Substitutions in an antibody Fv against a thioredoxin family protein from Priestia megaterium

The most distinctive residue of this site was an arginine between two cysteines, in the Cys-Arg-Asn-Cys stretch near the start of the target. The target was a thioredoxin family protein from Priestia megaterium, and the sequence used may be a single domain of it. In this family, such a cysteine pair is typically the redox-active centre.

Target sequence: MINITVFTQNNCRNCAPVKLYLNDITPTLENVEFKYVNLDEVLPEVKESYKAKHRLMAAPTILFFRNEHEMARTSGITAIDDFLDCLEYARNAK

The arginine is Arg13. Around it, the site took in the loop Gln9 to Cys12, the segment from Lys51 to Ala59, the strand Glu70 to Ser75, and a helix bearing Asp82, Asp85, Cys86 and Tyr89. The binder was an antibody Fv, with its heavy chain (HC) and light chain (LC) numbered sequentially from the first residue of each.

Starting design: VH: QVQLVQSGAELKKPGASVKLSCKASGYTFTDYDISWVKQATGQGLEWIGEIDPKDGDTYYNEKFKGRATLTADKSTSTAYMELRSLRSEDSAVYFCARTVGSGAMDIWGTGTTVTVSS VL: DIQMTQSPSSLSASVGDRVTITCKASDHVGMHLAWYQQKPGQAPRLLISGVKKLQTGVPSRFSGSGTGKDYTLTISSLQPEDFATYYCQQSTSGLTTFGGGTKVEIK

Backbone model:
């Protein structure tokens, strides 16, 4: 089981293409669970906690977890390009 | 052509501050983070921190937190690093680098030499 | 904080040799492992990102591999222009750490 958390924010030009891409491929993915978090739709304290805990920088940021360990991430303009490679790594890495 | 042009060499005394610049061209400045990396003479690479030019969010290596300040000016496509309370061990070449989503630094500036001497 | 132990710190090799450089992480690094080449007086050059993704313009004699904590850079047939210092880099959870470097010298 790979847990995928997608962090977005408002006024994020790279976020919409990522959401569209993920909606298209999600039906084809096995043993994955998605969580979507818009950082501008949570309380400011929660946003800062997420940023501190995960060191979130560019938006969007996609984190790939296996057994609660972060295995891979991709963000910003390259998020889509690296998504499948990150997923493959998260599945197969020891 | 994508490039990062860094400001010229600096000579400083202990206790002073320095502010280095890194001007980006050939790409959309706000689409990539900028990292800063220190290399003392004959030494390895040490990451200082990273800034997202879109909103000014920053992350720092704990070693430099409190002394380094990263800023960015979207209107001039320029990133800045200020280092305060300079010591002799701060003498180094300082690079800026464009950082992609994987954390890799695909485009580097030419470096700025900072010399701290009494 | 994840520490990267790069080995060897230096090596001597001849043109045509196969060279292997390793980085061992103190904890799981994941996919965010990159390799750089640096020649004296120059900025580092990105060779490989994402463990094994060769950058544009980098010769195919360079390859990367590894998972978990153990990663390698391989030069299949060393060329004269490959004498340089090589660094690994991890950026798991947005925190970046470089290895100590490996200087590759002519034998």
């Amino acid at each position: 089981m790979i847990n995928i958390t997608v962090f977005t924010q408002n006024n994020c030009r790279n976020c919409a293409p990522v959401k569209l891409y993920l909606n298209d491929i999600t039906p084809t993915l096995e043993n994955v669970e998605f969580k979507y978090v818009n950082l501008d739709e949570v309380l400011p304290e929660v946003k800062e906690s997420y940023k501190a805990k995960h060191r979130l920088m560019a938006a969007p940021t996609i984190l790939f977890f296996r057994n609660e360990h972060e295995m891979a991430r991709t963000s910003g303009i390259t998020a889509i390009d690296d998504f499948l490679d990150c997923l493959e790594y998260a599945r197969n890495a020891k | 052509q994508v490039q990062l042009v860094q400001s010229g060499a600096e000579l400083k005394k202990p206790g002073a501050s320095v502010k280095l610049s890194c001007k980006a061209s050939g790409y959309t400045f706000t689409d990539y983070d900028i990292s800063w990396v220190k290399q003392a003479t004959g030494q390895g690479l040490e990451w200082i921190g990273e800034i997202d030019p879109k909103d000014g969010d920053t992350y720092y290596n704990e070693k430099f937190k409190g002394r380094a300040t990263l800023t960015a000016d979207k209107s001039t496509s320029t990133a800045y690093m200020e280092l305060r309370s300079l010591r002799s061990e701060d003498s180094a070449v300082y690079f800026c680098a464009r950082t992609v989503g994987s954390g890799a630094m695909d485009i580097w500036g030419t470096g700025t030499t900072v010399t701290v001497s009494s | 904080d994840i520490q990267m132990t790069q080995s060897p710190s230096s090596l001597s090799a001849s043109v045509g040799d196969r060279v292997t450089i390793t980085c061992k992480a103190s904890d799981h690094v994941g996919m965010h492992l990159a390799w750089y080449q640096q020649k004296p007086g120059q900025a580092p050059r990105l060779l490989i990102s994402g463990v094994k993704k060769l950058q544009t313009g980098v010769p195919s004699r360079f390859s990367g591999s590894g998972t978990g904590k153990d990663y390698t850079l391989t030069i299949s047939s060393l060329q004269p222009e490959d004498f340089a210092t090589y660094y690994c880099q991890q950026s798991t959870s947005g925190l970046t750490t470089f290895g100590g470097g490996t200087k590759v010298e002519i034998k």

In the starting design, HC Asp31 formed a salt bridge with target Arg13, and HC Asp57 formed one with target Lys51. HC Tyr59 lay against target Arg55 and Leu56. On the light chain, Met31 rested on target Asp85, Cys86 and Tyr89, His32 covered target Ala72 and Arg73, and Lys53 paired with target Asp82. All structures, and the direction of every change in binding, were computed; none was confirmed by measurement.

The first variant carried HC Tyr59Leu, in CDR-H2, and its predicted affinity was essentially unchanged, so the starting design was kept. Tyr59 had touched target Arg55 and Leu56, and its side chain had hydrogen-bonded to the backbone of Leu56. Leu59 lost that bond but lay against Arg55 and Met57. Nonpolar contact with Met57 may have offset the lost bond.

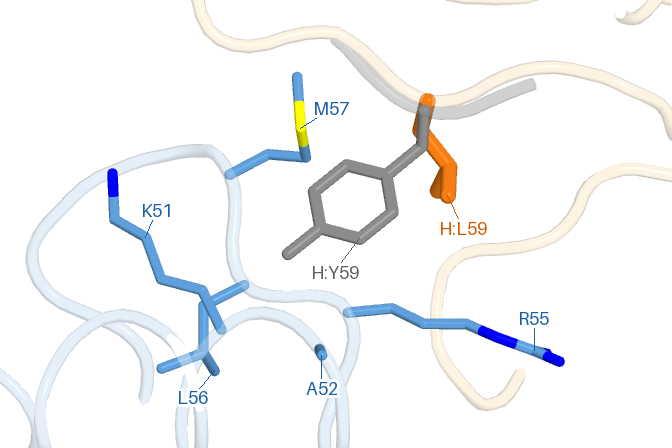
HC Tyr59Leu in close-up, with the old side chain in gray, the new one in orange and target residues, including Arg55, Leu56 and Met57, in blue. Dashes in these pictures mark polar contacts in a single prediction; the discussion ignores those that don't recur across predictions.

HC Tyr32Phe + HC Ile51Asn came next, and this variant was a poorer predicted binder; neither substitution was kept. Tyr32, in CDR-H1, had rested on target Ile77, while Ile51, in CDR-H2, had no lasting contact with the target. The variant's own contacts could not be modelled reliably. Asparagine is far more polar than isoleucine and phenylalanine lacks tyrosine's hydroxyl, but the pair was not separated, so the loss cannot be assigned to either.

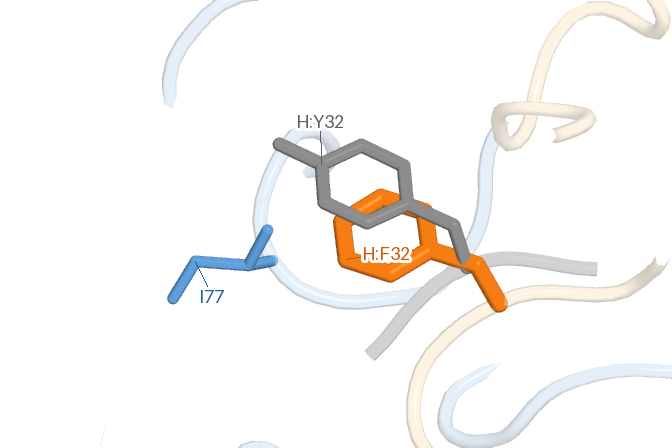
HC Tyr32Phe in close-up, with target Ile77.

The light chain was then varied at CDR-L3 with LC Ser93Pro. A loss in affinity was predicted, and serine was retained. Ser93 had made only marginal contact with target His54, Arg55, Glu70 and Arg73, and no dependable placement was obtained for Pro93. Proline stiffens the backbone, which may have disturbed the loop, although the contacts themselves did not show this.

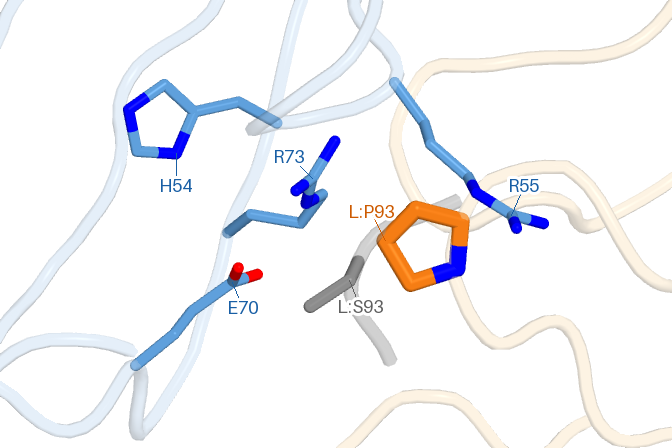
LC Ser93Pro in close-up, with target His54, Arg55, Glu70 and Arg73.

LC Gly30Arg, in CDR-L1, also gave a poorer predicted binder, and the best design so far stood. Gly30 had no side chain and met the target through its backbone, which hydrogen-bonded to target Tyr89. The new contacts of Arg30 were too uncertain to describe. A long, charged side chain probably fitted poorly where glycine had sat close to the target.

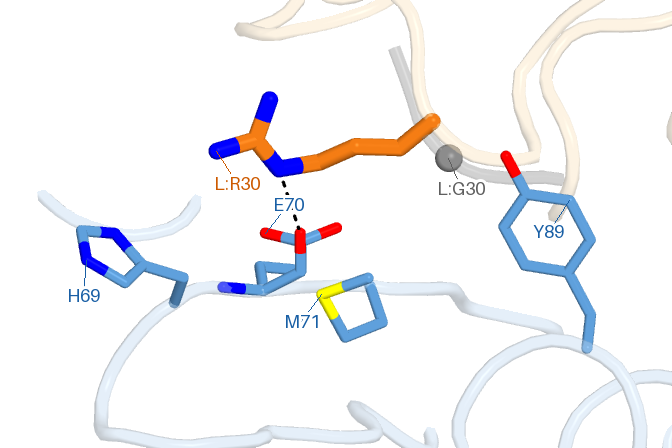
LC Gly30Arg in close-up, with target His69, Glu70, Met71 and Tyr89.

In the variant HC Tyr59Trp + HC Gly101His, predicted affinity fell, and both original residues stayed. Tyr59 still had its contacts with target Arg55 and Leu56, and Gly101, in CDR-H3, hydrogen-bonded through its backbone to target Ser75 and Thr78. The modelled position of the variant was not trustworthy. Both new side chains were bulkier than those they replaced, which may have crowded the interface, but the two effects could not be told apart.

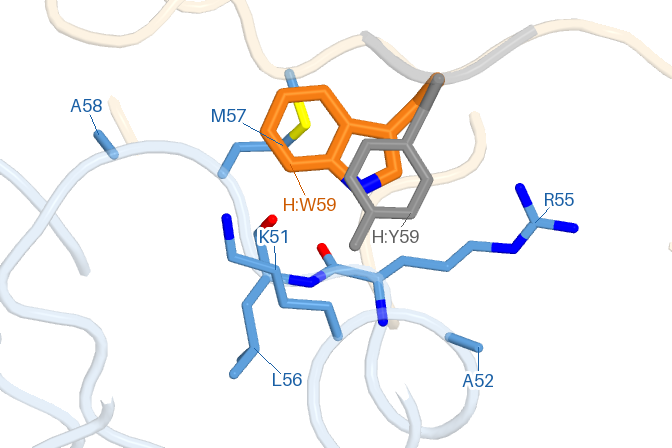
HC Tyr59Trp laid onto the earlier design's pose, with target Lys51, Arg55, Leu56 and Met57 among the residues drawn.

LC His28Gln, at the edge of CDR-L1, left predicted affinity about level, and histidine was kept. His28 had only grazed target Lys94, and the contacts of Gln28 were not reliably resolved. Exchanging one polar side chain for another at so slight a contact would be expected to matter little.

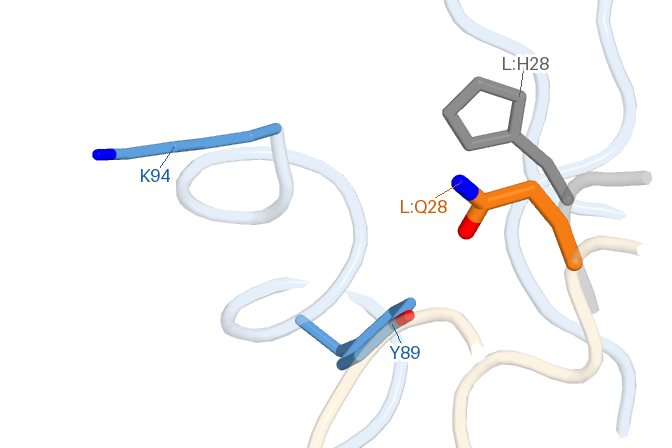
LC His28Gln in close-up, with target Tyr89 and Lys94.

At the same position, LC His28Tyr was a poorer predicted binder and was not carried forward. The starting point was again the marginal contact between His28 and target Lys94, and again the new residue could not be placed with confidence. Tyrosine is larger and less polar than glutamine, which may be why it was tolerated less well, but the contacts did not explain the loss.

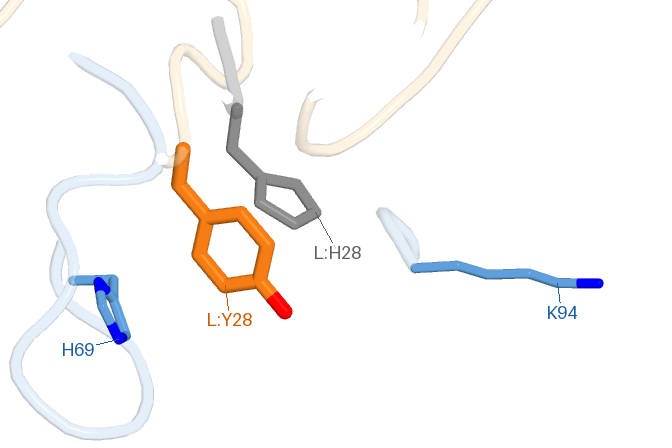
LC His28Tyr in close-up, with target His69 and Lys94.

HC Asp55Tyr + LC Leu95Ile brought a predicted loss, and neither substitution was adopted. Asp55, in CDR-H2, had lain at the fringe of target Gln9 and Lys51, and Leu95, in CDR-L3, had rested on target Arg55. No reliable contacts were available for the variant. Removing a negative charge near Lys51 may have been unfavourable, but the change at Leu95 was made at the same time and could have contributed.

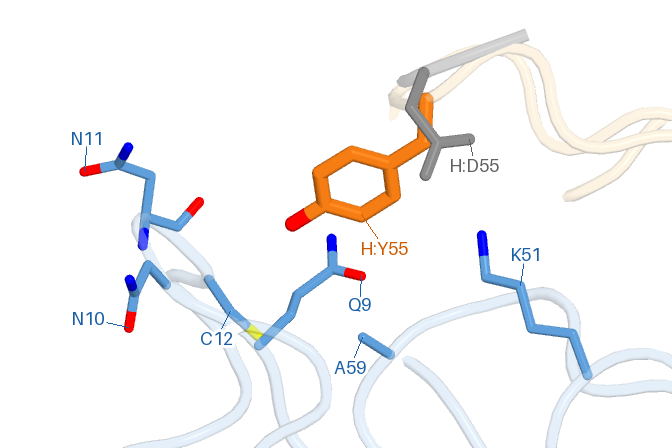
HC Asp55Tyr laid onto the earlier design's pose, with target Gln9, Asn11 and Lys51 among the residues drawn.

LC His32Asn + LC Lys52Ser gave a better predicted binder, and both substitutions were carried forward. His32, in CDR-L1, had covered target Ala72 and Arg73 and hydrogen-bonded to the backbone of Arg73. Asn32 kept that hydrogen bond with a smaller side chain but gave up the packing. Residue 52, in CDR-L2, had no lasting contact before or after, and two framework contacts with target Tyr89, from LC Thr67 and Gly68, were lost. The listed contacts therefore did not account for the gain, nor did they show which substitution produced it.

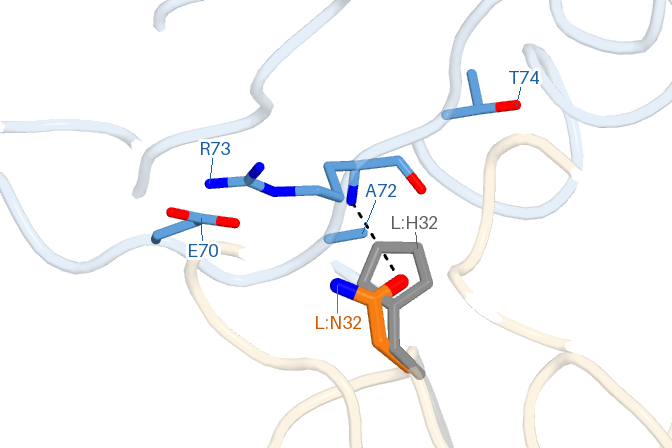
LC His32Asn in close-up, with target Glu70, Ala72, Arg73 and Thr74.

With those two changes in place, LC Met31Phe produced a large predicted gain and became part of the best design so far. Met31 had lain against target Ala72, Asp85, Cys86 and Tyr89, with a backbone-to-backbone hydrogen bond to Met71. Phe31 preserved all of these contacts. Nearby, LC Val51 now touched Tyr89, LC Thr67 touched target Ala93, and the backbone of LC Ser93 hydrogen-bonded to target Arg55. An aromatic ring probably suited this largely nonpolar patch beside Tyr89 better than methionine's flexible chain.

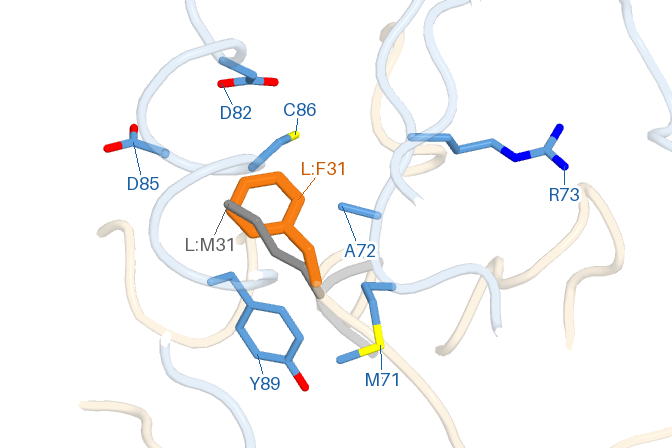
LC Met31Phe in close-up, with target Ala72, Asp85, Cys86 and Tyr89 among the residues drawn.

LC Ser93Pro was then tried again in this new setting, and it was again a poorer predicted binder; serine remained. The backbone of Ser93 had been hydrogen-bonding to target Arg55 and Glu70, whereas Pro93 only skimmed Arg55 and Arg73. New hydrogen bonds from HC Asp31 to target Asn14 and from LC Lys53 to the backbone of target Asp81 did not rescue the variant. The likely reason is that proline limits the hydrogen bonding a backbone can offer.

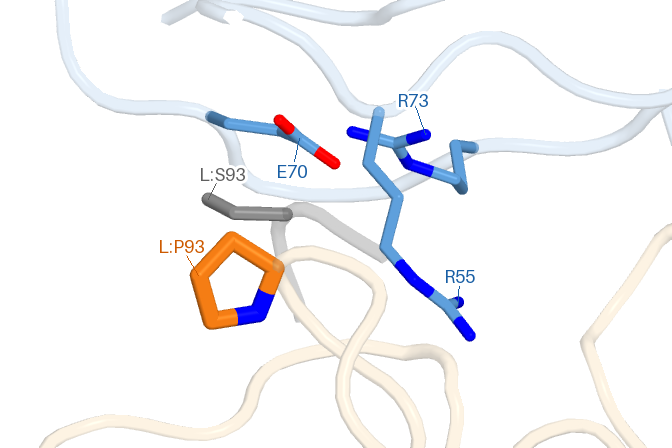
LC Ser93Pro in close-up in the later design, with target Arg55, Glu70 and Arg73.

LC Val29Phe, also in CDR-L1, made no appreciable difference to predicted affinity, and valine was kept. Val29 had no lasting contact with the target, and Phe29 only brushed target Tyr89. LC Lys53 gained a hydrogen bond to the backbone of target Asp81. A larger aromatic side chain was probably of little use where it hardly reached the target.

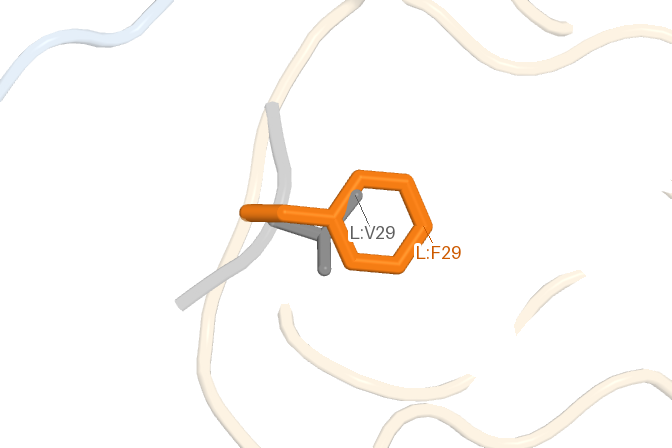
LC Val29Phe in close-up, with no target residue near enough to be drawn.

The heavy chain was changed next, by HC Asp52Tyr in CDR-H2. This was a better predicted binder, and the substitution was carried forward. Asp52 had made slight contact with target Met57 and Ala58; Tyr52 lay firmly against both. HC Lys54 also gained a hydrogen bond to the backbone of target Asn11, and HC Asp55 one to target Gln9, while a salt bridge between LC Lys53 and target Asp85 disappeared. A broad aromatic side chain presumably matched these nonpolar residues better than a charged one.

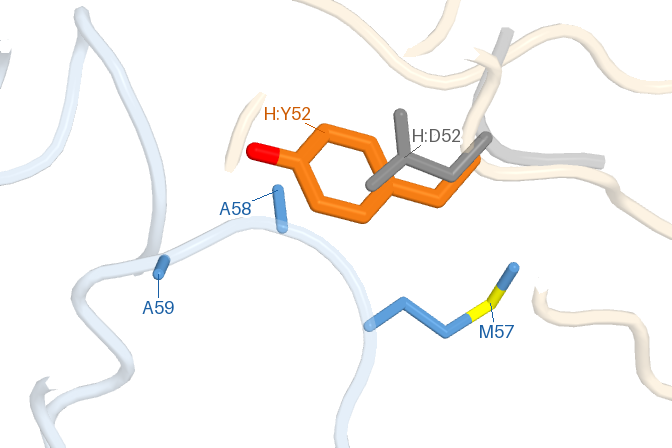
HC Asp52Tyr in close-up, with target Met57, Ala58 and Ala59.

Against that design, HC Asp55Pro lowered predicted affinity, and aspartate was kept. Asp55 had been hydrogen-bonded to target Gln9, and Pro55 retained only a faint contact with it. The hydrogen bond from HC Lys54 to Asn11 was lost as well, along with some light-chain contacts, although LC Lys53 regained its salt bridge with Asp85. Proline's nonpolar side chain could not replace the hydrogen bond to Gln9, which probably contributed to the loss.

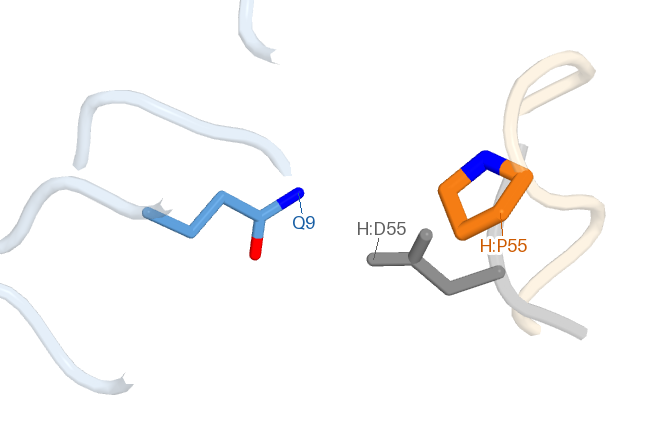
HC Asp55Pro in close-up, with target Gln9.

HC Asp33Tyr + LC Phe31Val was a far poorer predicted binder, and both were rejected. On the heavy chain, Asp33 had touched target Met57; Tyr33 touched Met57 and Ala58 and added hydrogen bonds to Ser75 and to the backbone of Ala58. On the light chain, Val31 kept its backbone bond to Met71 but lost contact with Asp82 and Asp85. The smaller, non-aromatic valine may have filled the helix patch less well, but the changes were made together and their shares remain unknown.

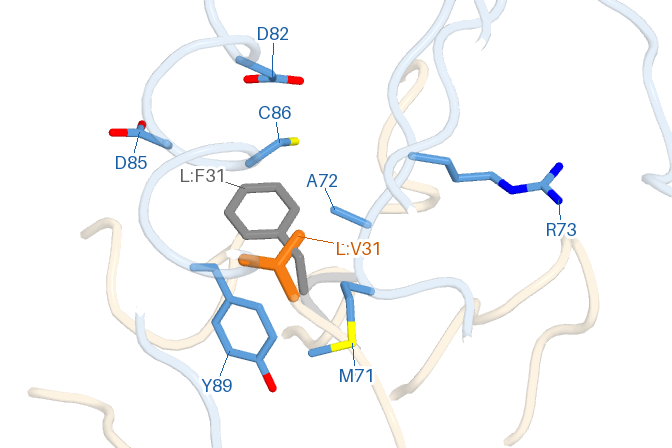
LC Phe31Val in close-up, with target Ala72, Asp82, Asp85, Cys86 and Tyr89 among the residues drawn.

HC Lys54His, in CDR-H2, was predicted to bind about as well as its parent, and lysine was retained. Lys54 had hydrogen-bonded to the backbone of target Asn11; His54 did the same and also rested against Asn11. Both side chains are polar and can hydrogen-bond, which fits the even result.

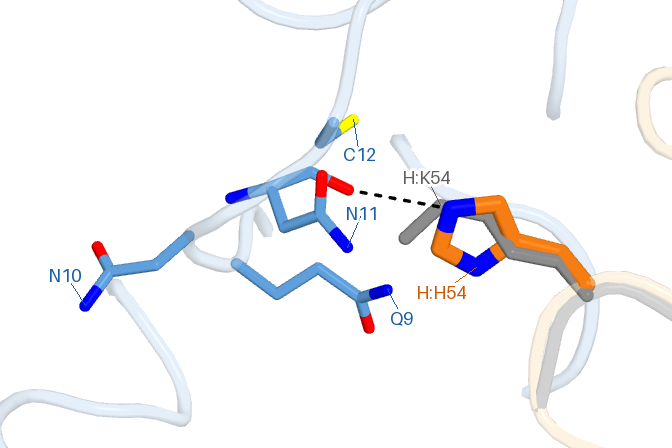
HC Lys54His in close-up, with target Gln9, Asn10, Asn11 and Cys12.

The last variant, HC Asp33Trp + LC His28Thr, showed a large predicted loss, and neither substitution was kept. Trp33 touched target Met57 and Ala58, where Asp33 had touched Met57 alone, and residue 28 had no lasting contact in either form. Elsewhere, HC Tyr52 lost its contact with Met57 and HC Lys54 its hydrogen bond to Asn11. The bulky tryptophan may have disturbed its CDR-H2 neighbours, though a contribution from Thr28 cannot be excluded.

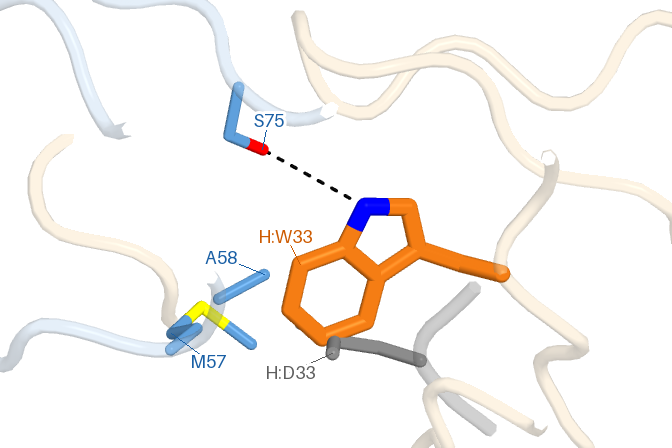
HC Asp33Trp in close-up, with target Met57, Ala58 and Ser75.

The best design overall therefore carried LC His32Asn, LC Lys52Ser, LC Met31Phe and HC Asp52Tyr, and was a far better predicted binder than the starting design.

Final design: VH: QVQLVQSGAELKKPGASVKLSCKASGYTFTDYDISWVKQATGQGLEWIGEIYPKDGDTYYNEKFKGRATLTADKSTSTAYMELRSLRSEDSAVYFCARTVGSGAMDIWGTGTTVTVSS VL: DIQMTQSPSSLSASVGDRVTITCKASDHVGFNLAWYQQKPGQAPRLLISGVSKLQTGVPSRFSGSGTGKDYTLTISSLQPEDFATYYCQQSTSGLTTFGGGTKVEIK

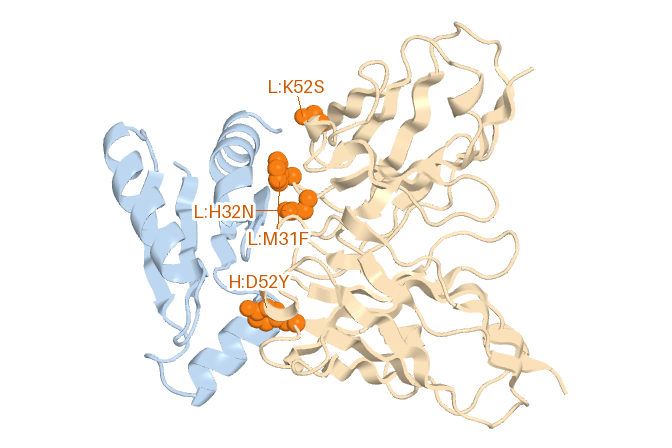
The whole final complex, with the target in pale blue, the binder in pale orange and the side chains that differ from the start as orange spheres.

Taken together, the predictions favoured a binder that met two nonpolar patches with aromatic side chains and the surrounding charged and polar groups with matching partners. At LC position 31, phenylalanine suited the patch formed by target Ala72, Cys86 and Tyr89; methionine was poorer, and valine appeared only in a losing pair. At HC position 52, tyrosine suited Met57 and Ala58 better than aspartate. HC position 59 accepted tyrosine or leucine equally.

Polar contacts framed these patches. The modelled interface paired HC Asp31 with Arg13, HC Asp57 with Lys51 and LC Lys53 with Asp82, though none of these three was itself varied. Aspartate was favoured over proline at HC position 55, near Gln9, and lysine or histidine served equally at HC position 54, near Asn11. Asparagine at LC position 32 kept a bond to the backbone of Arg73, but its benefit was never separated from that of LC Lys52Ser.

The predictions advised against proline at LC position 93, which lost in two different designs, against arginine at LC position 30, and against tyrosine at LC position 28, where glutamine was tolerated. Large aromatic residues at HC position 33 also looked unwise: both variants carrying one lost heavily despite added contact with Ala58, although each included a second substitution. More contact at a single residue was therefore not, by itself, a sign of a better predicted binder.